Side-chain replacements in a nanobody designed against an AraC/XylS-type protein

The target was an HTH araC/xylS-type domain-containing protein, or one domain of it: METLAAKIPKKIFARQHEITADYLKAIDKHLDDILSGAAIDMYEIRDFAEHLHIHPTHLSNTIKLTTGKAPCYFIEHRILDIVRDQLVNTNMPIAEIARKLTYDPSNFTKFFKHFEGITPNKYRQSNQKTETVTI

The starting nanobody, numbered sequentially rather than by an antibody scheme, was: QVQLVEYGGGSVQAGGYLRLSCVASGSISNLYWMGWYRQAPGKERELVASIIGDYSTYYADSVKGRFTISRDNAKNTVYLQMNSLKPEDTAVYYCAASDSFRFTNEYWGQGTQVTVSS

Predicted structure:
């Protein structure tokens, strides 16, 4: 017995997943450009939609449909992955990590603390054998 | 262009409860992040609770389990339910918001006094 998903035309289903894949690739590419200095401004969701030549509402609906998550979820979590890696695997000053990601240090701490529950400095202390560094 | 107004402050006995609300108005479509700060006399302003969209929340350790943040996106309103209040919760409570995960624009309310008597 076929599932309800099997009744949707393959072309439409595949296109929704292509948009999702392209969005996720665009996030990764943009963050690489930010970290290298090739880009100086962090994209908002509307900028990703413009880059992909689709309306922001269409992007949001497609991402929600295919992943169950808001579009912001993916860029937030990619940034968090980068930050956690830098905090654990390098001694880069926390203010420099923030600046490379185009954040003021206070805004960076607010962002990180919202998701991790602790400051970047406390996170580093808990996950490295290191001396205390205050932001 | 964005204005935040806090409501619900007041005086209450220790162990009591209050519910704060913050209504956003002006040139907005949807605010990304909304939060509550507080500042007691002689102390630095501290983030108490915040919410992103309707799916991610943060609480300071000092209020976990006692305070709950929630949001009505249709009304551009954020709430702070404050239970089991302690004298240490006495402060001016400020609503804040940002329209972006970049936090490049921040909007602030004028604050509301919460006083908890022992």
């Amino acid at each position: 017995m076929e599932t309800l998903a099997a009744k949707i035309p393959k072309k439409i289903f595949a296109r929704q997943h292509e948009i999702t894949a392209d969005y996720l690739k665009a996030i990764d590419k943009h963050l690489d450009d930010i970290l290298s200095g090739a880009a100086i401004d962090m994209y908002e969701i509307r900028d990703f939609a413009e880059h992909l030549h689709i309306h922001p509402t269409h992007l949001s609906n497609t991402i929600k449909l295919t992943t169950g998550k808001a579009p912001c979820y993916f860029i937030e979590h990619r940034i968090l992955d980068i930050v956690r890696d830098q905090l654990v695997n390098t001694n880069m000053p926390i203010a420099e990590i923030a600046r490379k990601l185009t954040y003021d240090p206070s805004n960076f701490t607010k962002f990180f603390k919202h998701f991790e529950g602790i400051t970047p400095n406390k996170y580093r202390q808990s996950n490295q054998k290191t001396e205390t560094v205050t932001i | 262009q964005v204005q935040l107004v806090e409501y619900g402050g007041g005086s209450v006995q220790a162990g009591g409860y209050l519910r704060l609300s913050c209504v956003a108005s002006g040139s907005i479509s949807n605010l990304y992040w909304m939060g509550w700060y507080r500042q007691a006399p002689g102390k630095e302003r501290e983030l108490v609770a915040s919410i992103i969209g309707d799916y991610s929340t943060y609480y300071a350790d000092s209020v976990k389990g006692r305070f709950t943040i929630s949001r009505d996106n249709a009304k551009n309103t954020v709430y702070l339910q404050m239970n089991s209040l302690k004298p240490e919760d006495t402060a001016v409570y400020y609503c804040a918001a940002s329209d972006s995960f970049r936090f490049t624009n921040e909007y602030w309310g004028q604050g509301t006094q919460v006083t908890v008597s022992s």

All structures and outcomes described here were computed, and none was measured in an experiment.

The first variant put tyrosine in place of the binder's Trp33 and glycine in place of its Arg102, and predicted binding was much weaker. Trp33, in CDR1, had rested against target Lys110. Arg102, in CDR3, had lain against target Met42 and hydrogen-bonded to the target loops at Met42 and Thr102. Glycine has no side chain to supply those contacts, but the variant could not be placed reliably, so the cause remained uncertain.

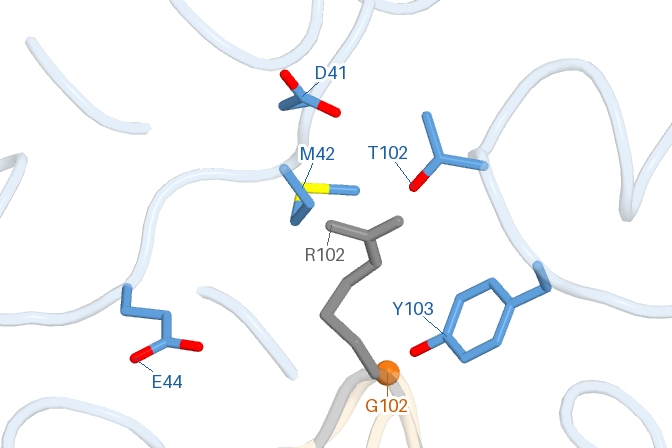
Glycine (orange, new) in place of Arg102 (gray, old), with target residues in blue, including Met42 and Thr102. Dashes in these pictures mark polar contacts in a single prediction; the discussion ignores those that don't recur across predictions.

Glutamine in place of Ser50, with phenylalanine in place of Arg102, was expected to hurt greatly. Ser50, in CDR2, had hydrogen-bonded to target His114. Glutamine may have been too long for that bond, and phenylalanine lacks arginine's hydrogen-bond donors, although no dependable structure emerged to test either idea.

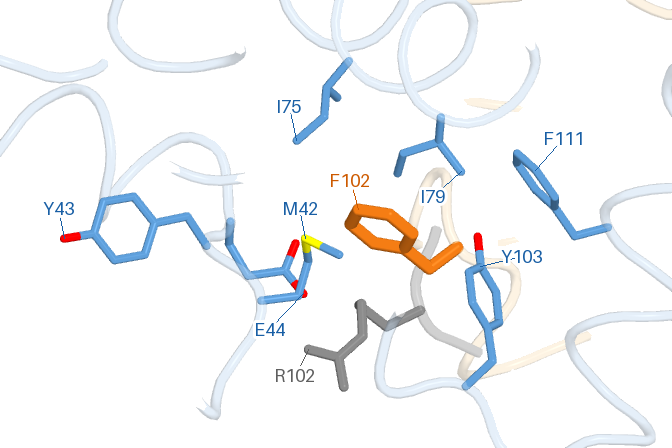
Phenylalanine in place of Arg102, with target Met42, Glu44 and Tyr103.

With tyrosine in place of Ser56 and phenylalanine again in place of Arg102, the modelled interaction got far weaker. Ser56, in CDR2, had hydrogen-bonded to target His114 through both backbone and side chain. A ring might crowd so close a contact, but the variant's position on the target was unresolved.

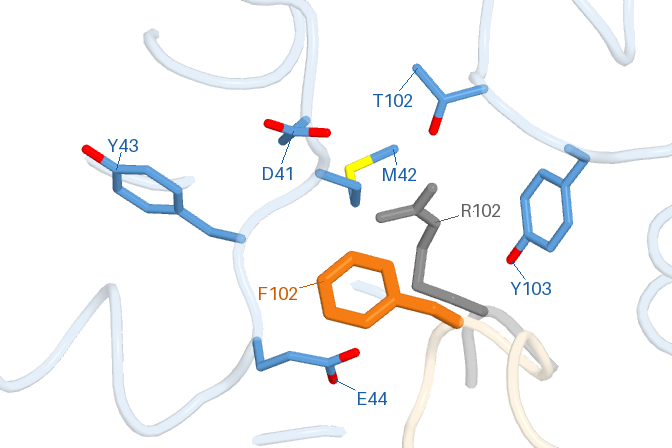
Phenylalanine in place of Arg102, overlaid on the earlier design's pose, with target Met42 and Thr102.

Arginine in place of Ser50 and tryptophan in place of Tyr55 were together predicted to be very harmful. No trustworthy complex was obtained. Both replacements removed a CDR2 hydroxyl that had bonded to the target, at His114 and Glu76 respectively, and substituted something bulkier.

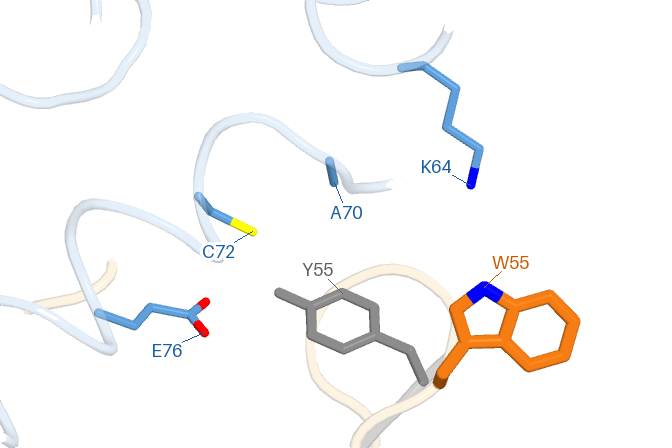
Tryptophan in place of Tyr55, with target Ala70, Cys72 and Glu76.

Predicted binding was also far weaker with threonine in place of Ser50 and tyrosine in place of Arg102. Threonine retains a hydroxyl that could reach target His114, while tyrosine cannot reproduce arginine's array of donors. With the binding mode uncertain, their effects could not be separated.

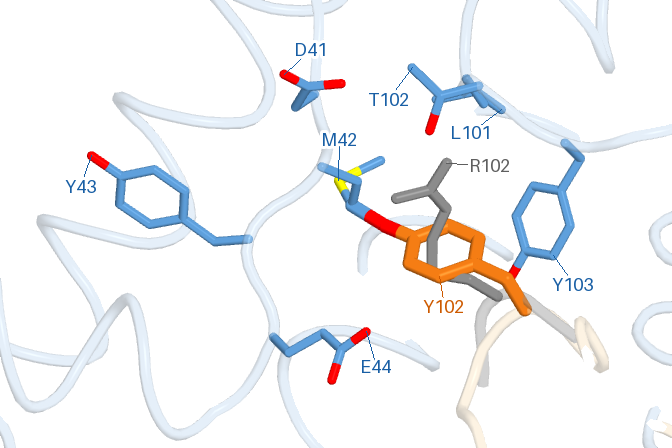
Tyrosine in place of Arg102, with target Met42, Glu44 and Thr102.

The next variant had threonine in place of Arg102 and arginine in place of Thr104, and the modelled interaction got stronger. The binder's new Thr102 still lay against target Met42 and exchanged arginine's hydrogen bonds for one to Glu44, while binder Phe101 lost contact with Glu44. Arginine was therefore not indispensable here, and a small polar residue seemed to suit this loop. Position 104, which had grazed target Asn107, now brushed Asp41, Met42, Glu44 and Thr102, where a positive charge may have complemented the two acids. This variant became the running best.

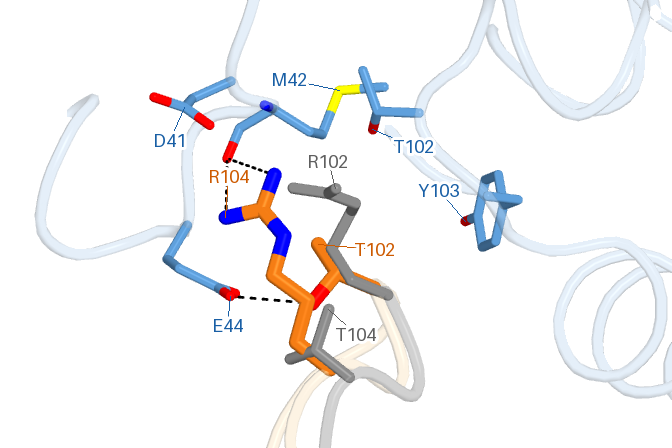
Threonine in place of Arg102 and arginine in place of Thr104, with target Asp41, Met42 and Glu44.

On that background, aspartate in place of Ser29 and isoleucine in place of Phe101 were expected to help. Position 29, in CDR1, had no persistent target contact before or after. Phe101 had lain against target Met42, Ile75 and Ile79, whereas isoleucine met Glu76 and Phe111 and kept the backbone hydrogen bond to target Tyr103. Binder Thr102 also gained contact with Tyr103. The smaller hydrophobic side chain may have let CDR3 settle better, although it was not tested alone. Both replacements were carried forward.

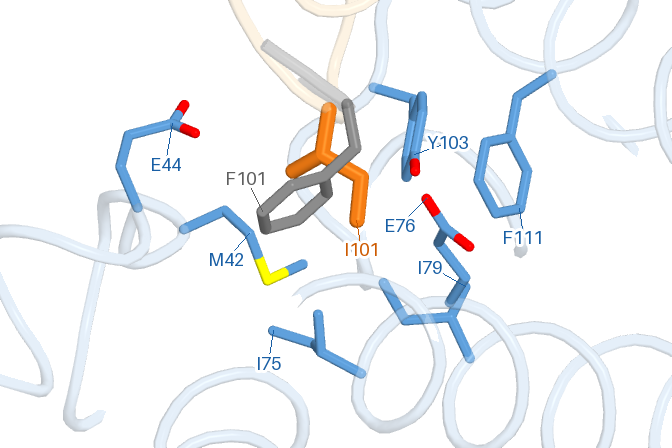
Isoleucine in place of Phe101, with target Ile75, Glu76, Tyr103 and Phe111.

Phenylalanine in place of Ile52, with tyrosine in place of Arg104, made predicted binding weaker. The ring at 52, in CDR2, kept isoleucine's contacts with target His114 and Phe115 and added Glu76 and Phe111. However, binder Tyr32 lost its hydrogen bond and packing with Glu76, and binder Asp54 came near that like-charged residue. Tyr104 also gave up arginine's light contacts with target Asp41 and Met42. The added packing apparently did not repay these losses.

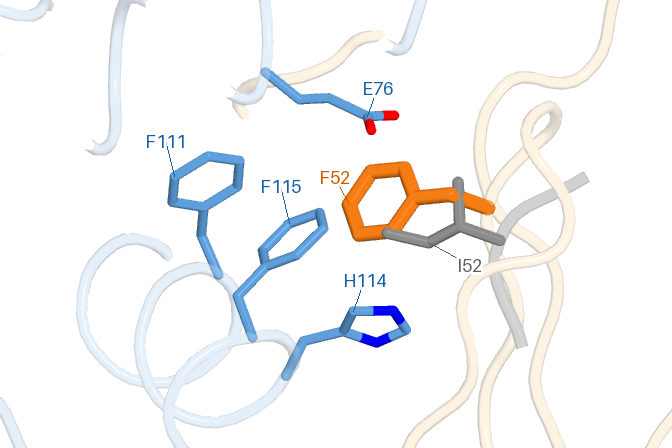
Phenylalanine in place of Ile52, with target Glu76, Phe111, His114 and Phe115.

Glutamine in place of Ile52 and isoleucine in place of Ser56 were predicted to do great harm. The model found no convincing placement. The pair plausibly mismatched the surface twice, putting a polar group where isoleucine had covered target His114 and Phe115, and removing the hydroxyl that bonded to His114.

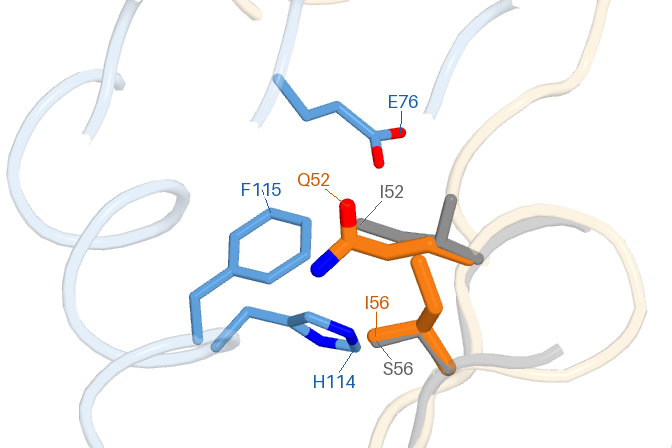
Isoleucine in place of Ser56 and glutamine in place of Ile52, overlaid on the earlier design's pose, with target His114 and Phe115.

With proline in place of Thr57 and glycine in place of Ser100, the modelled interaction became much weaker. Both positions only skimmed the target before and after, at His114 and Glu44 respectively. Binder Ile101 lost its packing on Glu76 and Phe111, but new hydrogen bonds formed to target Lys110 and Glu44, so the contacts did not readily explain the loss. Proline restricts a backbone and glycine loosens it, and either may have disturbed its loop.

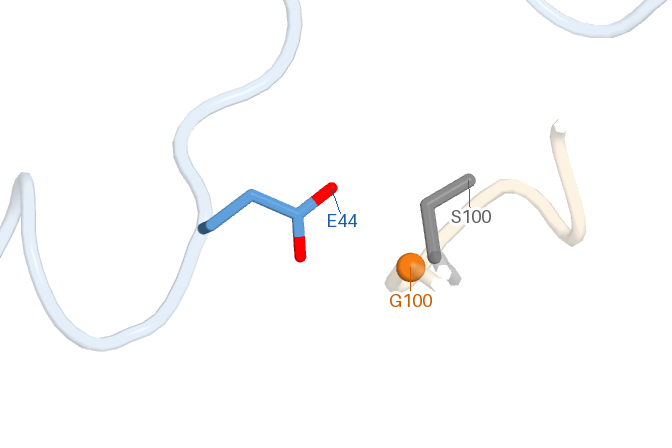
Glycine in place of Ser100, with target Glu44.

Leucine in place of Tyr32, combined with valine in place of Phe103, was expected to hurt severely. Tyr32 had lain against target Cys72 and Glu76 and hydrogen-bonded to the latter, which leucine's side chain cannot do. Phe103, in CDR3, had covered target Asn107, Lys110 and Phe111, a patch that valine may be too short to fill. No reliable complex was available to confirm either inference.

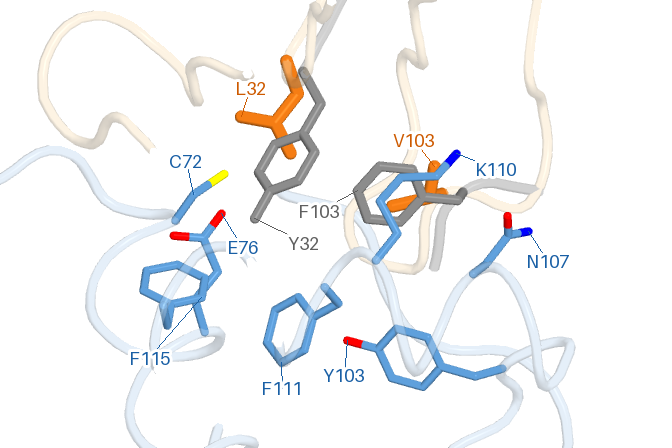
Valine in place of Phe103 and leucine in place of Tyr32, with target Glu76, Asn107, Lys110 and Phe111.

Predicted binding was stronger with glutamine in place of Thr57 and leucine in place of Phe103. Leucine preserved the packing on all three of those target residues and the backbone hydrogen bond to Asn107, so an aromatic ring appeared unnecessary. Gln57, like threonine, scarcely reached target His114, and binder Ile101 lost contact with Phe111. The contacts offered no clear reason for the gain, but this variant became the running best.

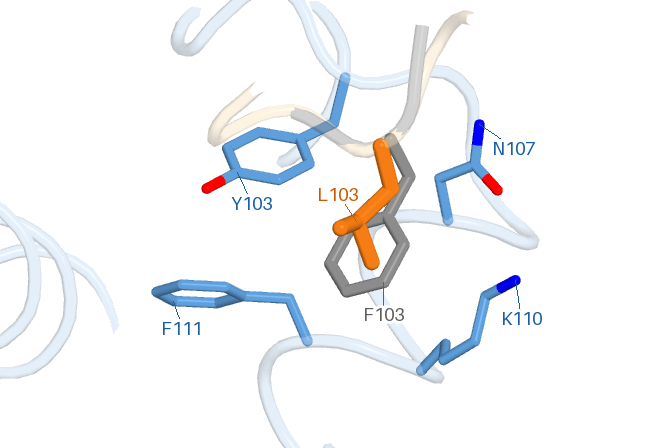
Leucine in place of Phe103, with target Asn107, Lys110 and Phe111.

Aspartate in place of Tyr32 and tyrosine in place of Ile101 were predicted to be highly harmful. Asp32 still touched target Cys72, but set a negative charge beside Glu76, where there had been a hydrogen bond. Ile101 had by then been resting on target Ile75, and tyrosine extended this to Met42, Tyr43, Cys72, Glu76 and Ile79, with a hydrogen bond to the Tyr43 backbone. Charge repulsion may have outweighed that broader contact, or the ring itself may have fitted poorly.

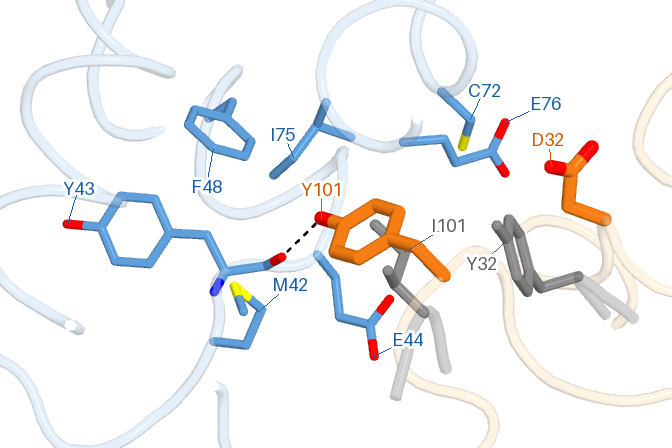
Tyrosine in place of Ile101 and aspartate in place of Tyr32, with target Tyr43, Cys72, Ile75 and Glu76.

The modelled interaction got far weaker with threonine in place of Ser50 and glycine in place of Ser56. Thr50 kept its hydrogen bond to target His114, whereas Gly56 retained only the backbone bond. Binder Tyr55 also left target Ala70, while CDR3 gained contacts with Glu44. The missing hydroxyl at 56 was a plausible cause, although threonine's extra methyl group could have contributed.

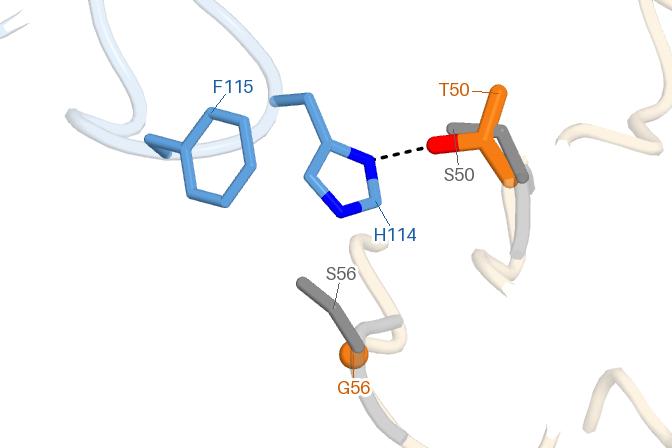
Glycine in place of Ser56 and threonine in place of Ser50, with target His114 and Phe115.

Glutamine in place of Asn30, together with methionine in place of Ser56, left predicted binding much weaker. The complex could not be modelled with confidence. Asn30, in CDR1, had made no lasting target contact, so the loss of serine's hydroxyl beside target His114 was the likelier explanation.

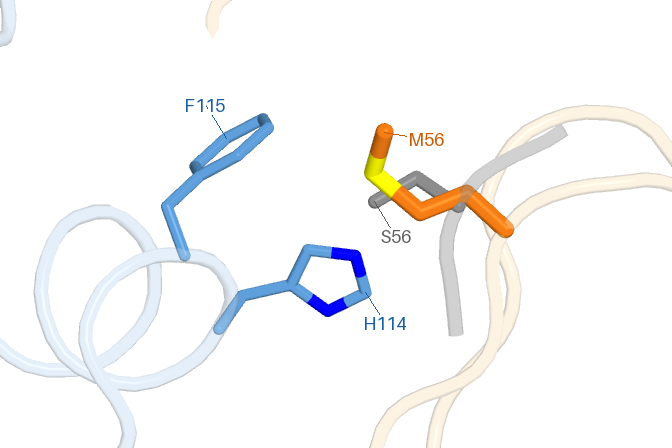
Methionine in place of Ser56, with target His114 and Phe115.

Methionine in place of Ser50 and serine in place of Glu106 were expected to hurt substantially. The variant had no well-defined binding position. Methionine lacked the hydroxyl that had bonded to target His114, and serine could not maintain the salt bridge from CDR3 to target Lys110. Either loss might have been responsible.

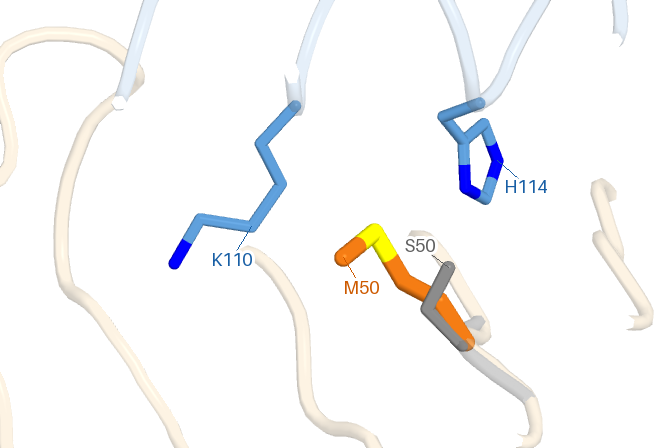
Methionine in place of Ser50, overlaid on the earlier design's pose, with target Lys110 and His114.

The best design overall carried Asp29, Gln57, Ile101, Thr102, Leu103 and Arg104. Its interface was modelled with confidence, and its predicted binding was far stronger than that of the starting nanobody.

Its sequence was: QVQLVEYGGGSVQAGGYLRLSCVASGSIDNLYWMGWYRQAPGKERELVASIIGDYSQYYADSVKGRFTISRDNAKNTVYLQMNSLKPEDTAVYYCAASDSITLRNEYWGQGTQVTVSS

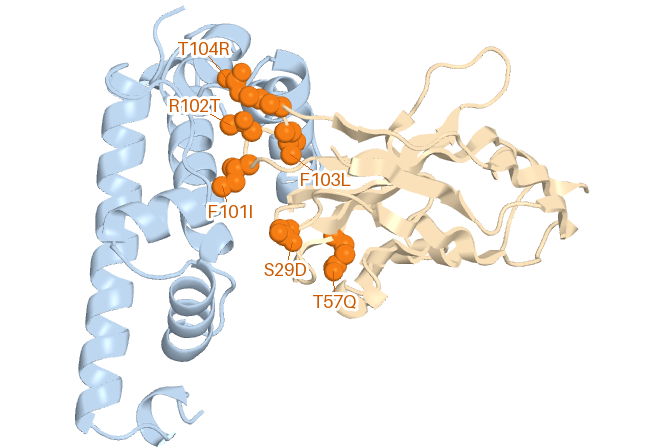
The final complex, with the target in pale blue, the binder in pale orange and the side chains that differ from the start as orange spheres.

Because replacements came in pairs, preferences at single positions remained inferences. Around target His114, the predictions favored small hydroxyl side chains, Ser50 and Ser56, flanked by packing from Ile52 and Tyr58. Target Glu76 was served by hydrogen-bond donors, Tyr32 and Tyr55. Target Lys110 was held by packing from Trp33, a hydrogen bond from framework Tyr37 and a salt bridge from Glu106.

In CDR3, the predictions favored medium-sized aliphatic residues, with Ile101 against target Ile75 and Leu103 against Asn107, Lys110 and Phe111, anchored by backbone bonds to target Tyr103 and Asn107. Between them, compact threonine suited the space by Met42, with arginine at 104 nearby. The predictions argued against replacing either serine at His114, placing an acid beside Glu76, or putting glycine or a ring at binder position 102. They also disfavored gaining packing at the expense of established polar contacts.